Client: This site on GrlR, a type III secretion negative regulator from Acetobacter, mixes exposed hydrophobic side chains with charged ones. How can a nanobody cover the first kind while accommodating the second?

The target is: MHMEDGLYAVNFSTANDSGSGVFYVRNNIIRGGDSGMAYFGSYSEDQNGNILGVLRISTHDSSVTSVFGPQAKDFDLIVKGQHNSGNLNLTAIAPDLGNASMKITGRRLLG

The starting nanobody is: EVQLVESGGGTVQPGGSLRLSCEVSGTLFRILIMGWDRQAPGKQRELVATITSGGYTDYADSVKGRFAISRDKDKNTVYLEMNNLKPEDTAVYYCDVWLVNRRTGEPYKSWGQGTQVTVSS

A model of the two together, with the target as the first chain:
């Protein structure tokens, strides 16, 4: 079952920090954010639930530090992993931040 | 505008090898992911291999150990070395790339027209 359009909650973590946010999916396009960052991007999903996508992460509140640290203000993420029945288990890599990585888990919310 | 040109397909016997190439050209883009999908007749498209701008590779289980993906950063070209080919590898292979528009920062995906690979005795 492919990802349905709708709102998703996510938790993300690195070795040193963690955070949470929300995003909305419509036609494989992602828009969302958290208290400090906005997310823009898109993804694809194959028949086995494998996800591959790219996000642009932009700072919208300069007083909030990214989980990647204070230098990480506007950057791209390459996202890979699995979707199963509205649940996400993903890894993201920031190539312009020395290939820093994070784990992402997510779930579809009602609506 | 971005253009993708695949090449290197053809017909080989089981156990043979082929090398696919995909050259990405155009302006105002930055490449984050390059990769290959394939679609056999009557089947759904499946991901085969990817390589990120940082050099990380990933493969479908069905091709691990037989296929190798690589890229030439100077030419915006991705390669798929296919070894020990089997009849089930017969498919149209599509080059896929994930890009960022340099002016707007917006990510987007582009793909080519495909190149046929046929493995038959």
């Amino acid at each position: 079952m492919h990802m349905e359009d709708g709102l998703y909650a996510v938790n993300f973590s690195t070795a040193n920090d963690s955070g949470s946010g929300v995003f909305y999916v419509r036609n494989n396009i992602i828009r969302g954010g958290d208290s400090g960052m906005a997310y823009f991007g898109s993804y694809s999903e194959d028949q086995n639930g494998n996800i591959l996508g790219v996000l642009r992460i932009s700072t919208h509140d300069s007083s909030v530090t990214s989980v990647f640290g204070p230098q990480a203000k506007d950057f791209d993420l390459i996202v890979k992993g699995q979707h199963n029945s509205g649940n996400l288990n993903l890894t993201a890599i920031a190539p312009d931040l020395g290939n820093a990585s994070m784990k992402i888990t997510g779930r579809r919310l009602l609506g | 505008e971005v253009q993708l040109v695949e090449s290197g397909g053809g017909t080989v016997q089981p156990g043979g090898s082929l090398r696919l190439s995909c050259e990405v050209s155009g302006t105002l883009f930055r490449i984050l992911i390059m990769g290959w999908d394939r679609q056999a007749p009557g089947k759904q498209r499946e991901l085969v291999a990817t390589i990120t701008s940082g050099g990380y590779t990933d493969y479908a289980d069905s091709v691990k150990g037989r296929f190798a993906i690589s890229r030439d950063k100077d030419k915006n070209t991705v390669y798929l070395e296919m070894n020990n080919l089997k009849p089930e590898d017969t498919a149209v292979y599509y080059c896929d790339v994930w890009l960022v528009n340099r002016r707007t920062g917006e990510p987007y995906k582009s793909w080519g027209q495909g190149t046929q690979v046929t493995v038959s005795s």

Consultant: The target's strands present Leu52, Val54 and Ile78 near Arg56, Asp76 and Lys80, while a loop carries Pro95 and Asp96. Numbering is sequential along each chain, not by an antibody scheme. Every effect comes from comparing modelled interfaces, so structures and outcomes alike are computed, not measured. Each mutant is built on, and compared with, the best design so far.

Client: What does Ile33Ala do in the binder's CDR1 loop?

Consultant: Predicted affinity decreases. Ile33 rests against the target's Leu52, Val54 and Ile78, and with alanine the binder cannot be placed reliably. A methyl group is probably too short to cover that patch.

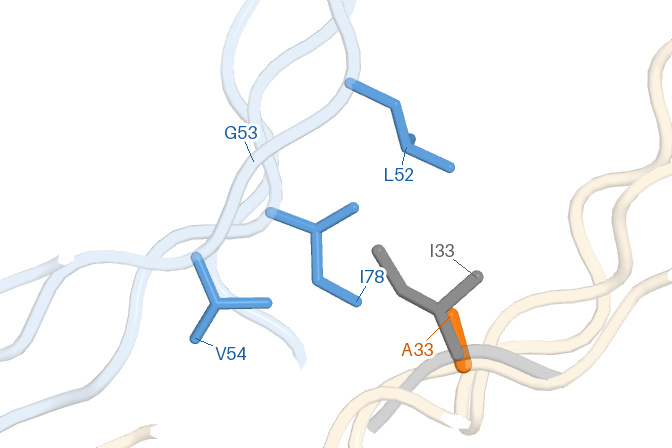
Ile33Ala laid onto the earlier pose, with the old side chain gray, the new one orange, and target Leu52, Gly53, Val54 and Ile78 blue. In every panel, a dashed line is a polar contact in that particular model; the text follows the consensus of the predictions, so the two can differ.

Client: And Ile33Thr?

Consultant: This is also a poorer predicted binder, with an uncertain pose. Threonine branches like isoleucine, but it is shorter and its hydroxyl seems ill suited to hydrocarbon neighbours. Ile33 stays.

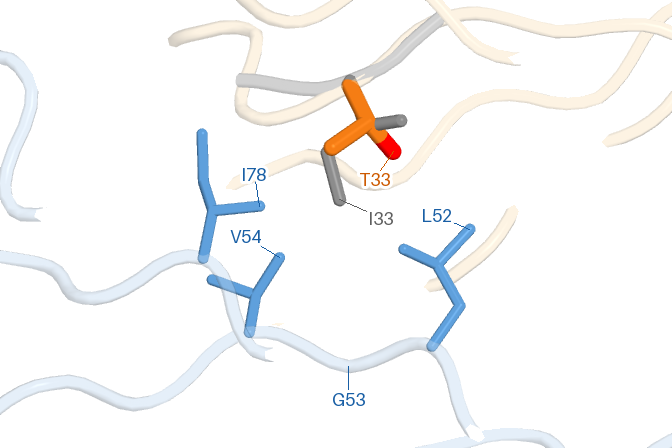
Ile33Thr laid onto the earlier pose, with target Leu52, Gly53, Val54 and Ile78.

Client: What about Pro107Leu in CDR3?

Consultant: The predicted effect is negative, so proline stays. It lies against the target's Gly41, Val54, Leu55 and Arg56, whereas the mutant has no dependable placement. Leucine may be too bulky or too greasy for this spot.

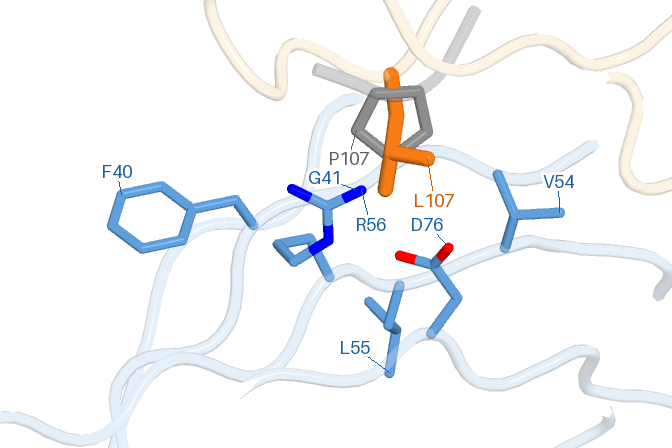
Pro107Leu with target Phe40, Gly41, Val54, Leu55, Arg56 and Asp76.

Client: How does Val100Ile fare, in the same loop?

Consultant: Predicted affinity increases, making this the best design so far. Valine only grazes the target's Asp76, while isoleucine settles against it. The extra carbon plausibly fills a small gap, since even a charged residue offers surface for packing.

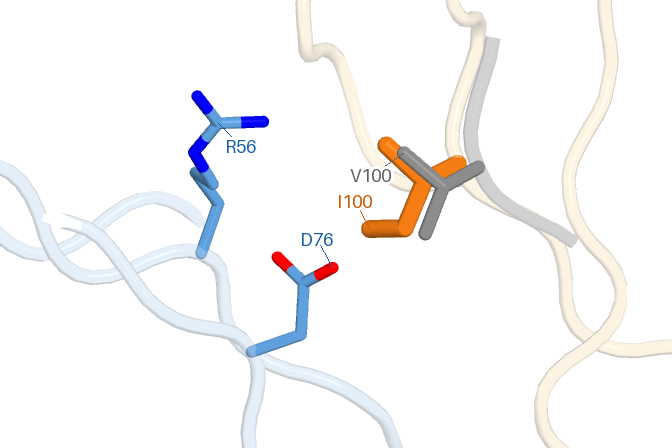
Val100Ile with target Arg56 and Asp76.

Client: What happens with Ser53Arg in CDR2?

Consultant: Predicted affinity is essentially unchanged, so serine is retained. It skims the target's Ile78 and Pro95, while arginine lies along Pro95 and Asp96 and forms a salt bridge with the latter. However, binder Arg30 comes near the like-charged target Arg56, and framework Gln44 loses contact with target Gln47, which may offset the gain.

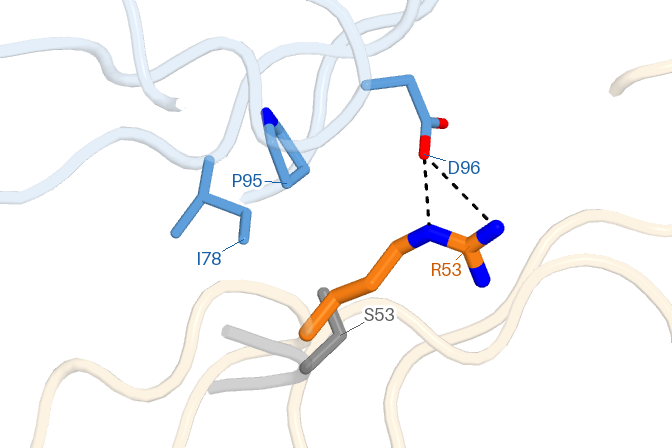
Ser53Arg with target Ile78, Pro95 and Asp96.

Client: And Arg30Leu in CDR1?

Consultant: Predicted affinity decreases sharply, and the edit is dropped. In the best design so far, Arg30 forms salt bridges with the target's Asp76 and Asp96. With leucine, no clear binding mode emerges, probably because it offers those carboxylates neither charge nor hydrogen bonds.

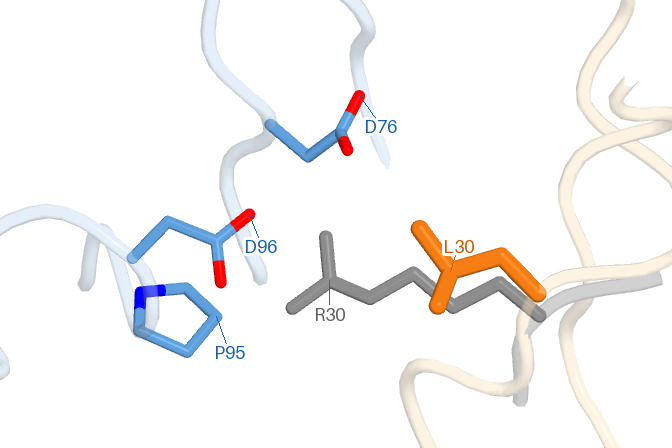
Arg30Leu with target Asp76, Pro95 and Asp96.

Client: What does Trp98Ile do in CDR3?

Consultant: It is predicted to be very harmful. Tryptophan covers the target's Leu52, Gly53 and Val54, and the mutant's position is unresolved. Glycine leaves the strand backbone exposed, which likely suits a broad, flat ring better than a small branched chain. Trp98 stays.

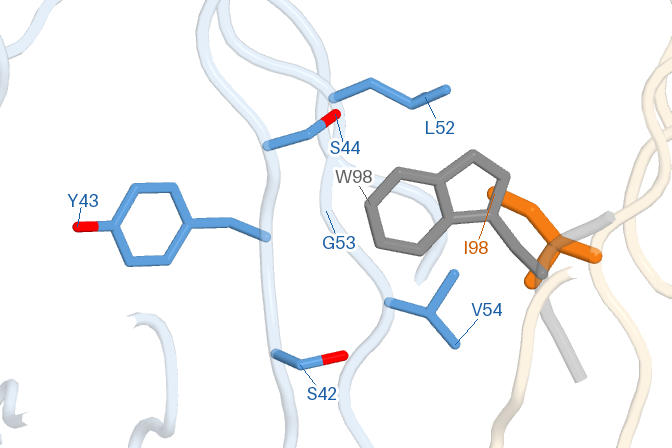
Trp98Ile with target Ser42, Tyr43, Ser44, Leu52, Gly53 and Val54.

Client: How about Ile100Lys?

Consultant: The predicted effect is strongly negative, so isoleucine remains. It sits against target Asp76, and although lysine could in principle pair with that acid, the mutant finds no convincing fit. Repulsion from nearby target Arg56, or the cost of burying a charge, may be responsible.

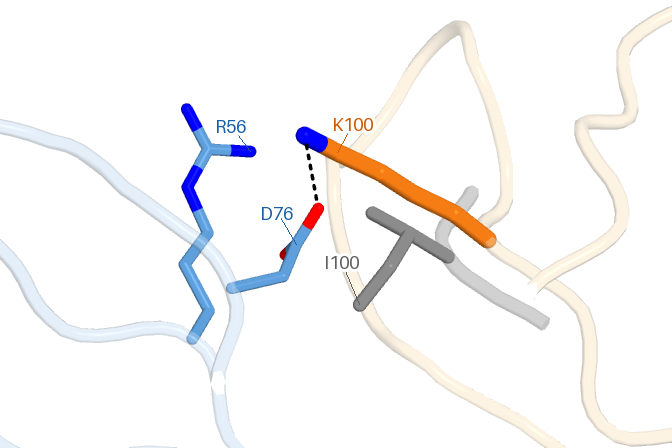
Ile100Lys with target Arg56 and Asp76.

Client: What about Pro107Asp?

Consultant: This is a better predicted binder, and it is carried forward. Proline now touches the target's Phe40, Gly41 and Arg56; aspartate keeps Gly41 and hydrogen-bonds to Ser42, which leucine's side chain could not do. Elsewhere, binder Gly54 and Gly105 gain backbone hydrogen bonds to target Asn99 and Arg56, respectively, and binder Tyr56 meets target Ile93, though binder Gln44 leaves target Gln47. The benefit may come from both the new polar contact and this wider resettling.

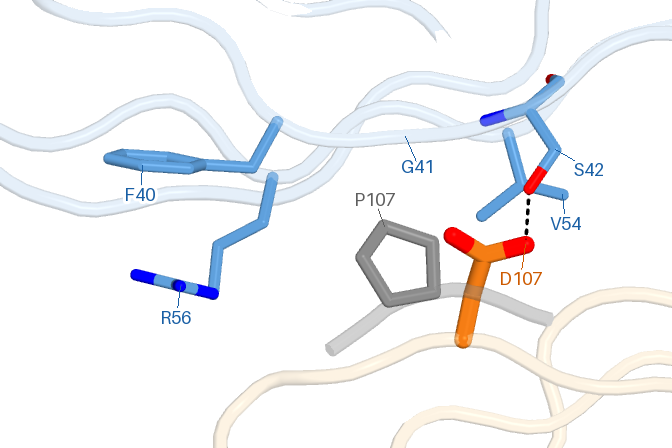
Pro107Asp with target Phe40, Gly41, Ser42, Val54 and Arg56.

Client: What if Ile33Val is combined with Gly54Gln in CDR2?

Consultant: Predicted affinity decreases greatly, and neither edit is kept. Beforehand, Ile33 contacts the target's Leu52, Val54 and Ile78, and Gly54 bonds through the backbone to target Asn99. The mutant's contacts are too uncertain to read. Valine may underfill the patch or glutamine may crowd its surroundings, but their effects cannot be separated.

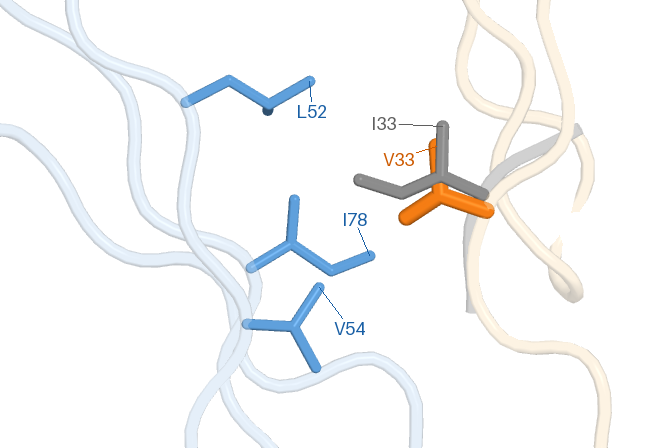
Ile33Val with target Leu52, Val54 and Ile78.

Client: What does Ser53Arg do on the current design?

Consultant: Here the predicted effect is positive, and the edit is adopted. Again, serine's faint contact with target Ile78 and Pro95 gives way to packing against Pro95 and Asp96 and a salt bridge to Asp96, while binder Arg30 approaches target Arg56. This time, with Asp107 present, the binder's Gln44 contact is already gone and cannot be lost. That might explain the difference, though the contacts do not settle it.

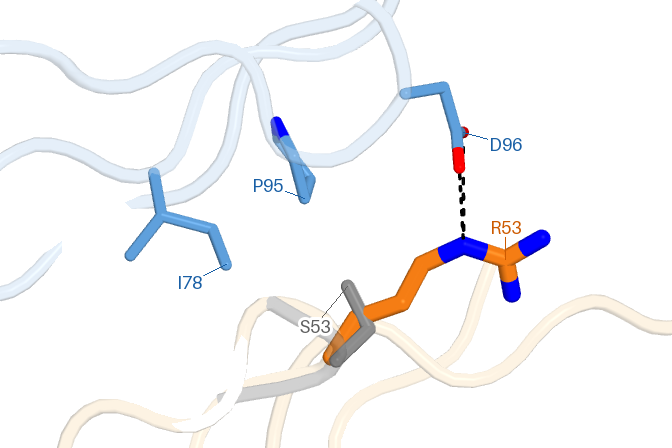
Ser53Arg with target Ile78, Pro95 and Asp96.

Client: And Trp98Ile on this design?

Consultant: It is again a much poorer predicted binder. The ring now spans the target's Ser42 and Tyr43 as well as Leu52, Gly53 and Val54, and without it the docking is unreliable. Isoleucine presumably cannot reach across both strands, so tryptophan is kept.

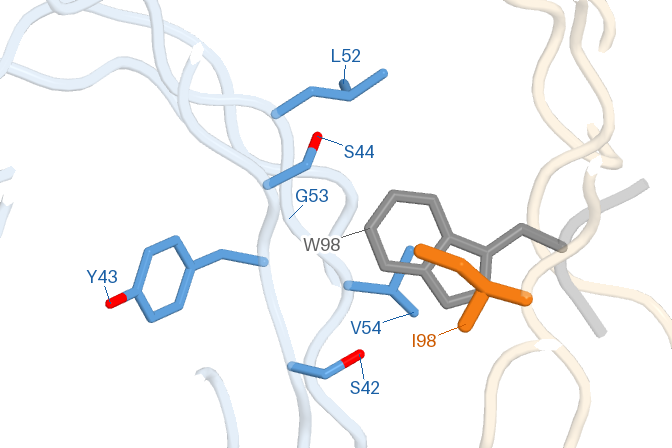
Trp98Ile with target Ser42, Tyr43, Ser44, Leu52, Gly53 and Val54.

Client: What about Arg30Asn together with Gly54Val?

Consultant: The pair is predicted to be helpful and joins the best design so far. Arg30 pairs with target Asp76 but sits near the positive Arg56; neutral asparagine hydrogen-bonds to Asp76 and Asp96 without that repulsion. Binder position 54 trades its backbone bond to target Asn99 for hydrophobic contact with Ile93 and Pro95.

Elsewhere, binder Tyr56 gains target Lys80, and binder Ile100 gains target Val54 and Leu55. The binder's Leu32, Ile33 and Arg53 lose packing with target Asp76, Ile78 and Asp96, respectively, though Arg53 keeps its salt bridge. Both edits make chemical sense, but neither can be credited alone.

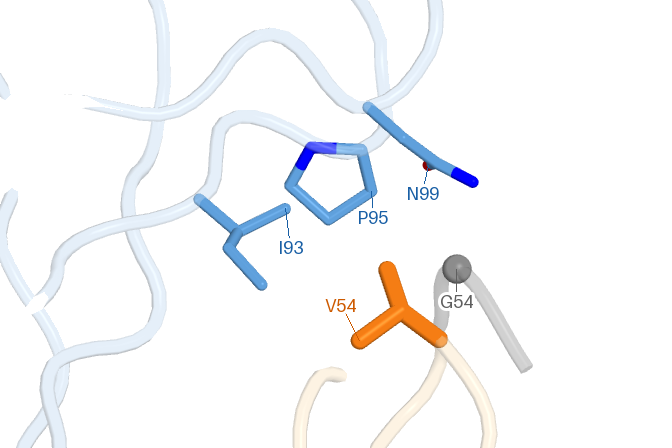
Gly54Val with target Ile93, Pro95 and Asn99.

Client: How does Leu32His fare in CDR1?

Consultant: The predicted effect is large and negative, so leucine stays. It nestles among the target's Val54, Ile78 and Pro95, while the histidine mutant has no trustworthy pose. A rigid, polar ring probably fits this nonpolar surface badly.

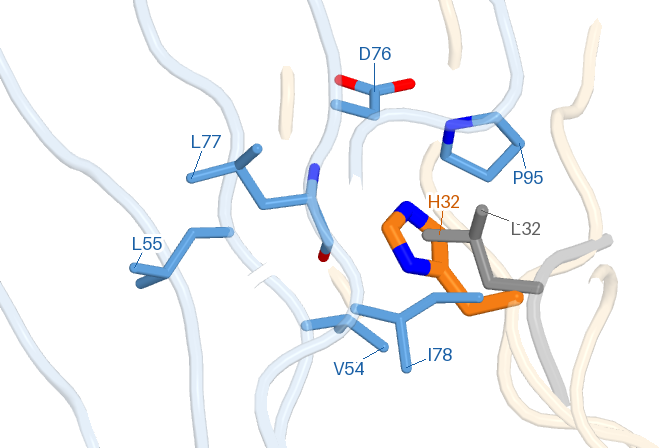
Leu32His laid onto the earlier pose, with target Val54, Leu55, Asp76, Leu77, Ile78 and Pro95.

Client: And Ile33Asn with Arg53Ile?

Consultant: Together they are predicted to be very harmful, and both are discarded. Ile33 touches target Leu52 and Val54, while Arg53 rests on target Pro95 and pairs with Asp96. The mutant cannot be positioned with confidence. Putting an amide on the hydrophobic patch and removing a salt bridge could each contribute, in unknown shares.

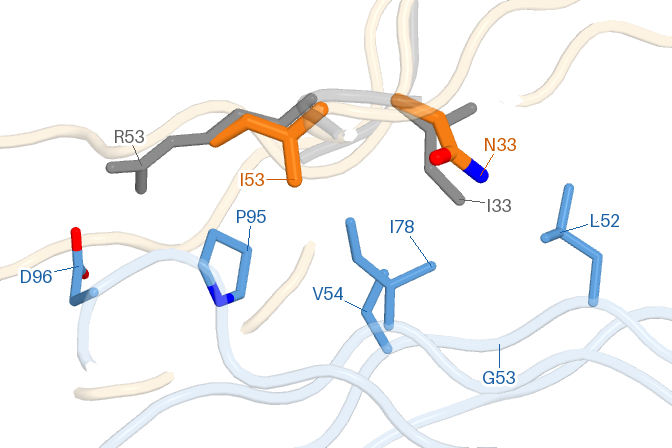
Arg53Ile and Ile33Asn laid onto the earlier pose, with target Leu52, Gly53, Val54, Ile78, Pro95 and Asp96.

Client: What does Leu32Ala do?

Consultant: Predicted affinity decreases steeply, and leucine is retained. Alanine still touches target Val54 and Ile78 but no longer reaches Pro95. In CDR3, Ile100 also loses target Leu55 and Arg56, and Arg102 loses its salt bridge to target Asp96. This suggests that leucine's bulk helps seat the neighbouring loop too.

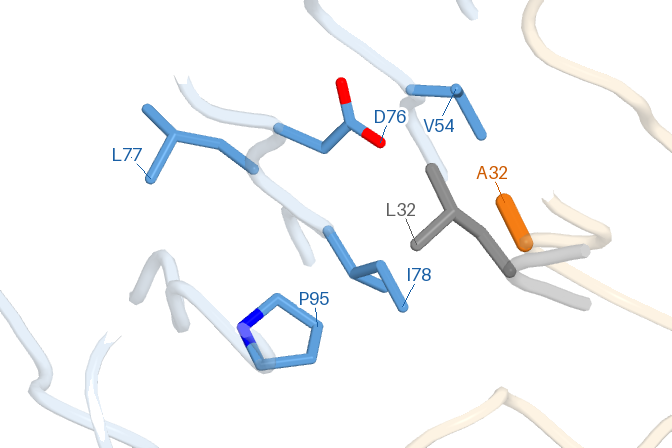
Leu32Ala with target Val54, Asp76, Leu77, Ile78 and Pro95.

Client: Which design is best overall?

Consultant: The one carrying Arg30Asn, Ser53Arg, Gly54Val, Val100Ile and Pro107Asp. It is a far better predicted binder than the start, with a confidently modelled interface.

Its sequence is: EVQLVESGGGTVQPGGSLRLSCEVSGTLFNILIMGWDRQAPGKQRELVATITRVGYTDYADSVKGRFAISRDKDKNTVYLEMNNLKPEDTAVYYCDVWLINRRTGEDYKSWGQGTQVTVSS

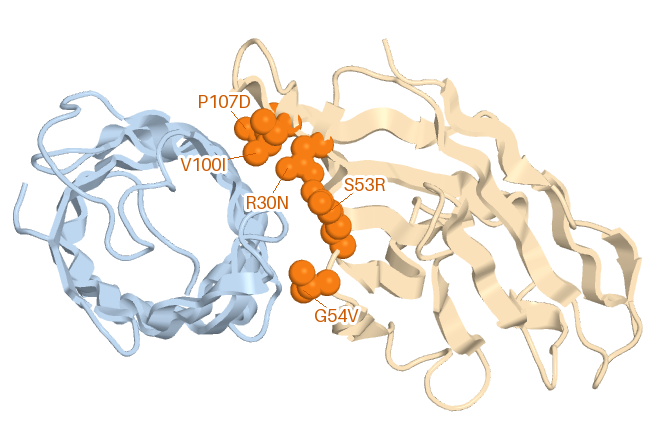
The final complex, with the target pale blue, the binder pale orange, and side chains that differ from the start as orange spheres.

Client: So what does this target want from a binder?

Consultant: The predictions favor a well-filled hydrophobic centre. The binder's Leu32 and Ile33 supply large aliphatic side chains over target Leu52, Val54, Ile78 and Pro95. Binder Trp98 lays a broad ring across target Gly53 and its neighbours, and binder Ile100 fits against target Val54, Leu55, Arg56 and Asp76.

Around that centre, they favor matched polar groups: binder Asp107 for target Ser42 and, with Asp107 in place, binder Arg53 for target Asp96. Binder position 30 appears to need a hydrogen-bond donor for the target's aspartates, with asparagine favored in combination with a valine at binder position 54 that covers target Ile93 and Pro95.

They argue against smaller or polar side chains at binder positions 32 and 33, swapping the ring at 98 for isoleucine, lysine at 100, and leucine at 30 or 107.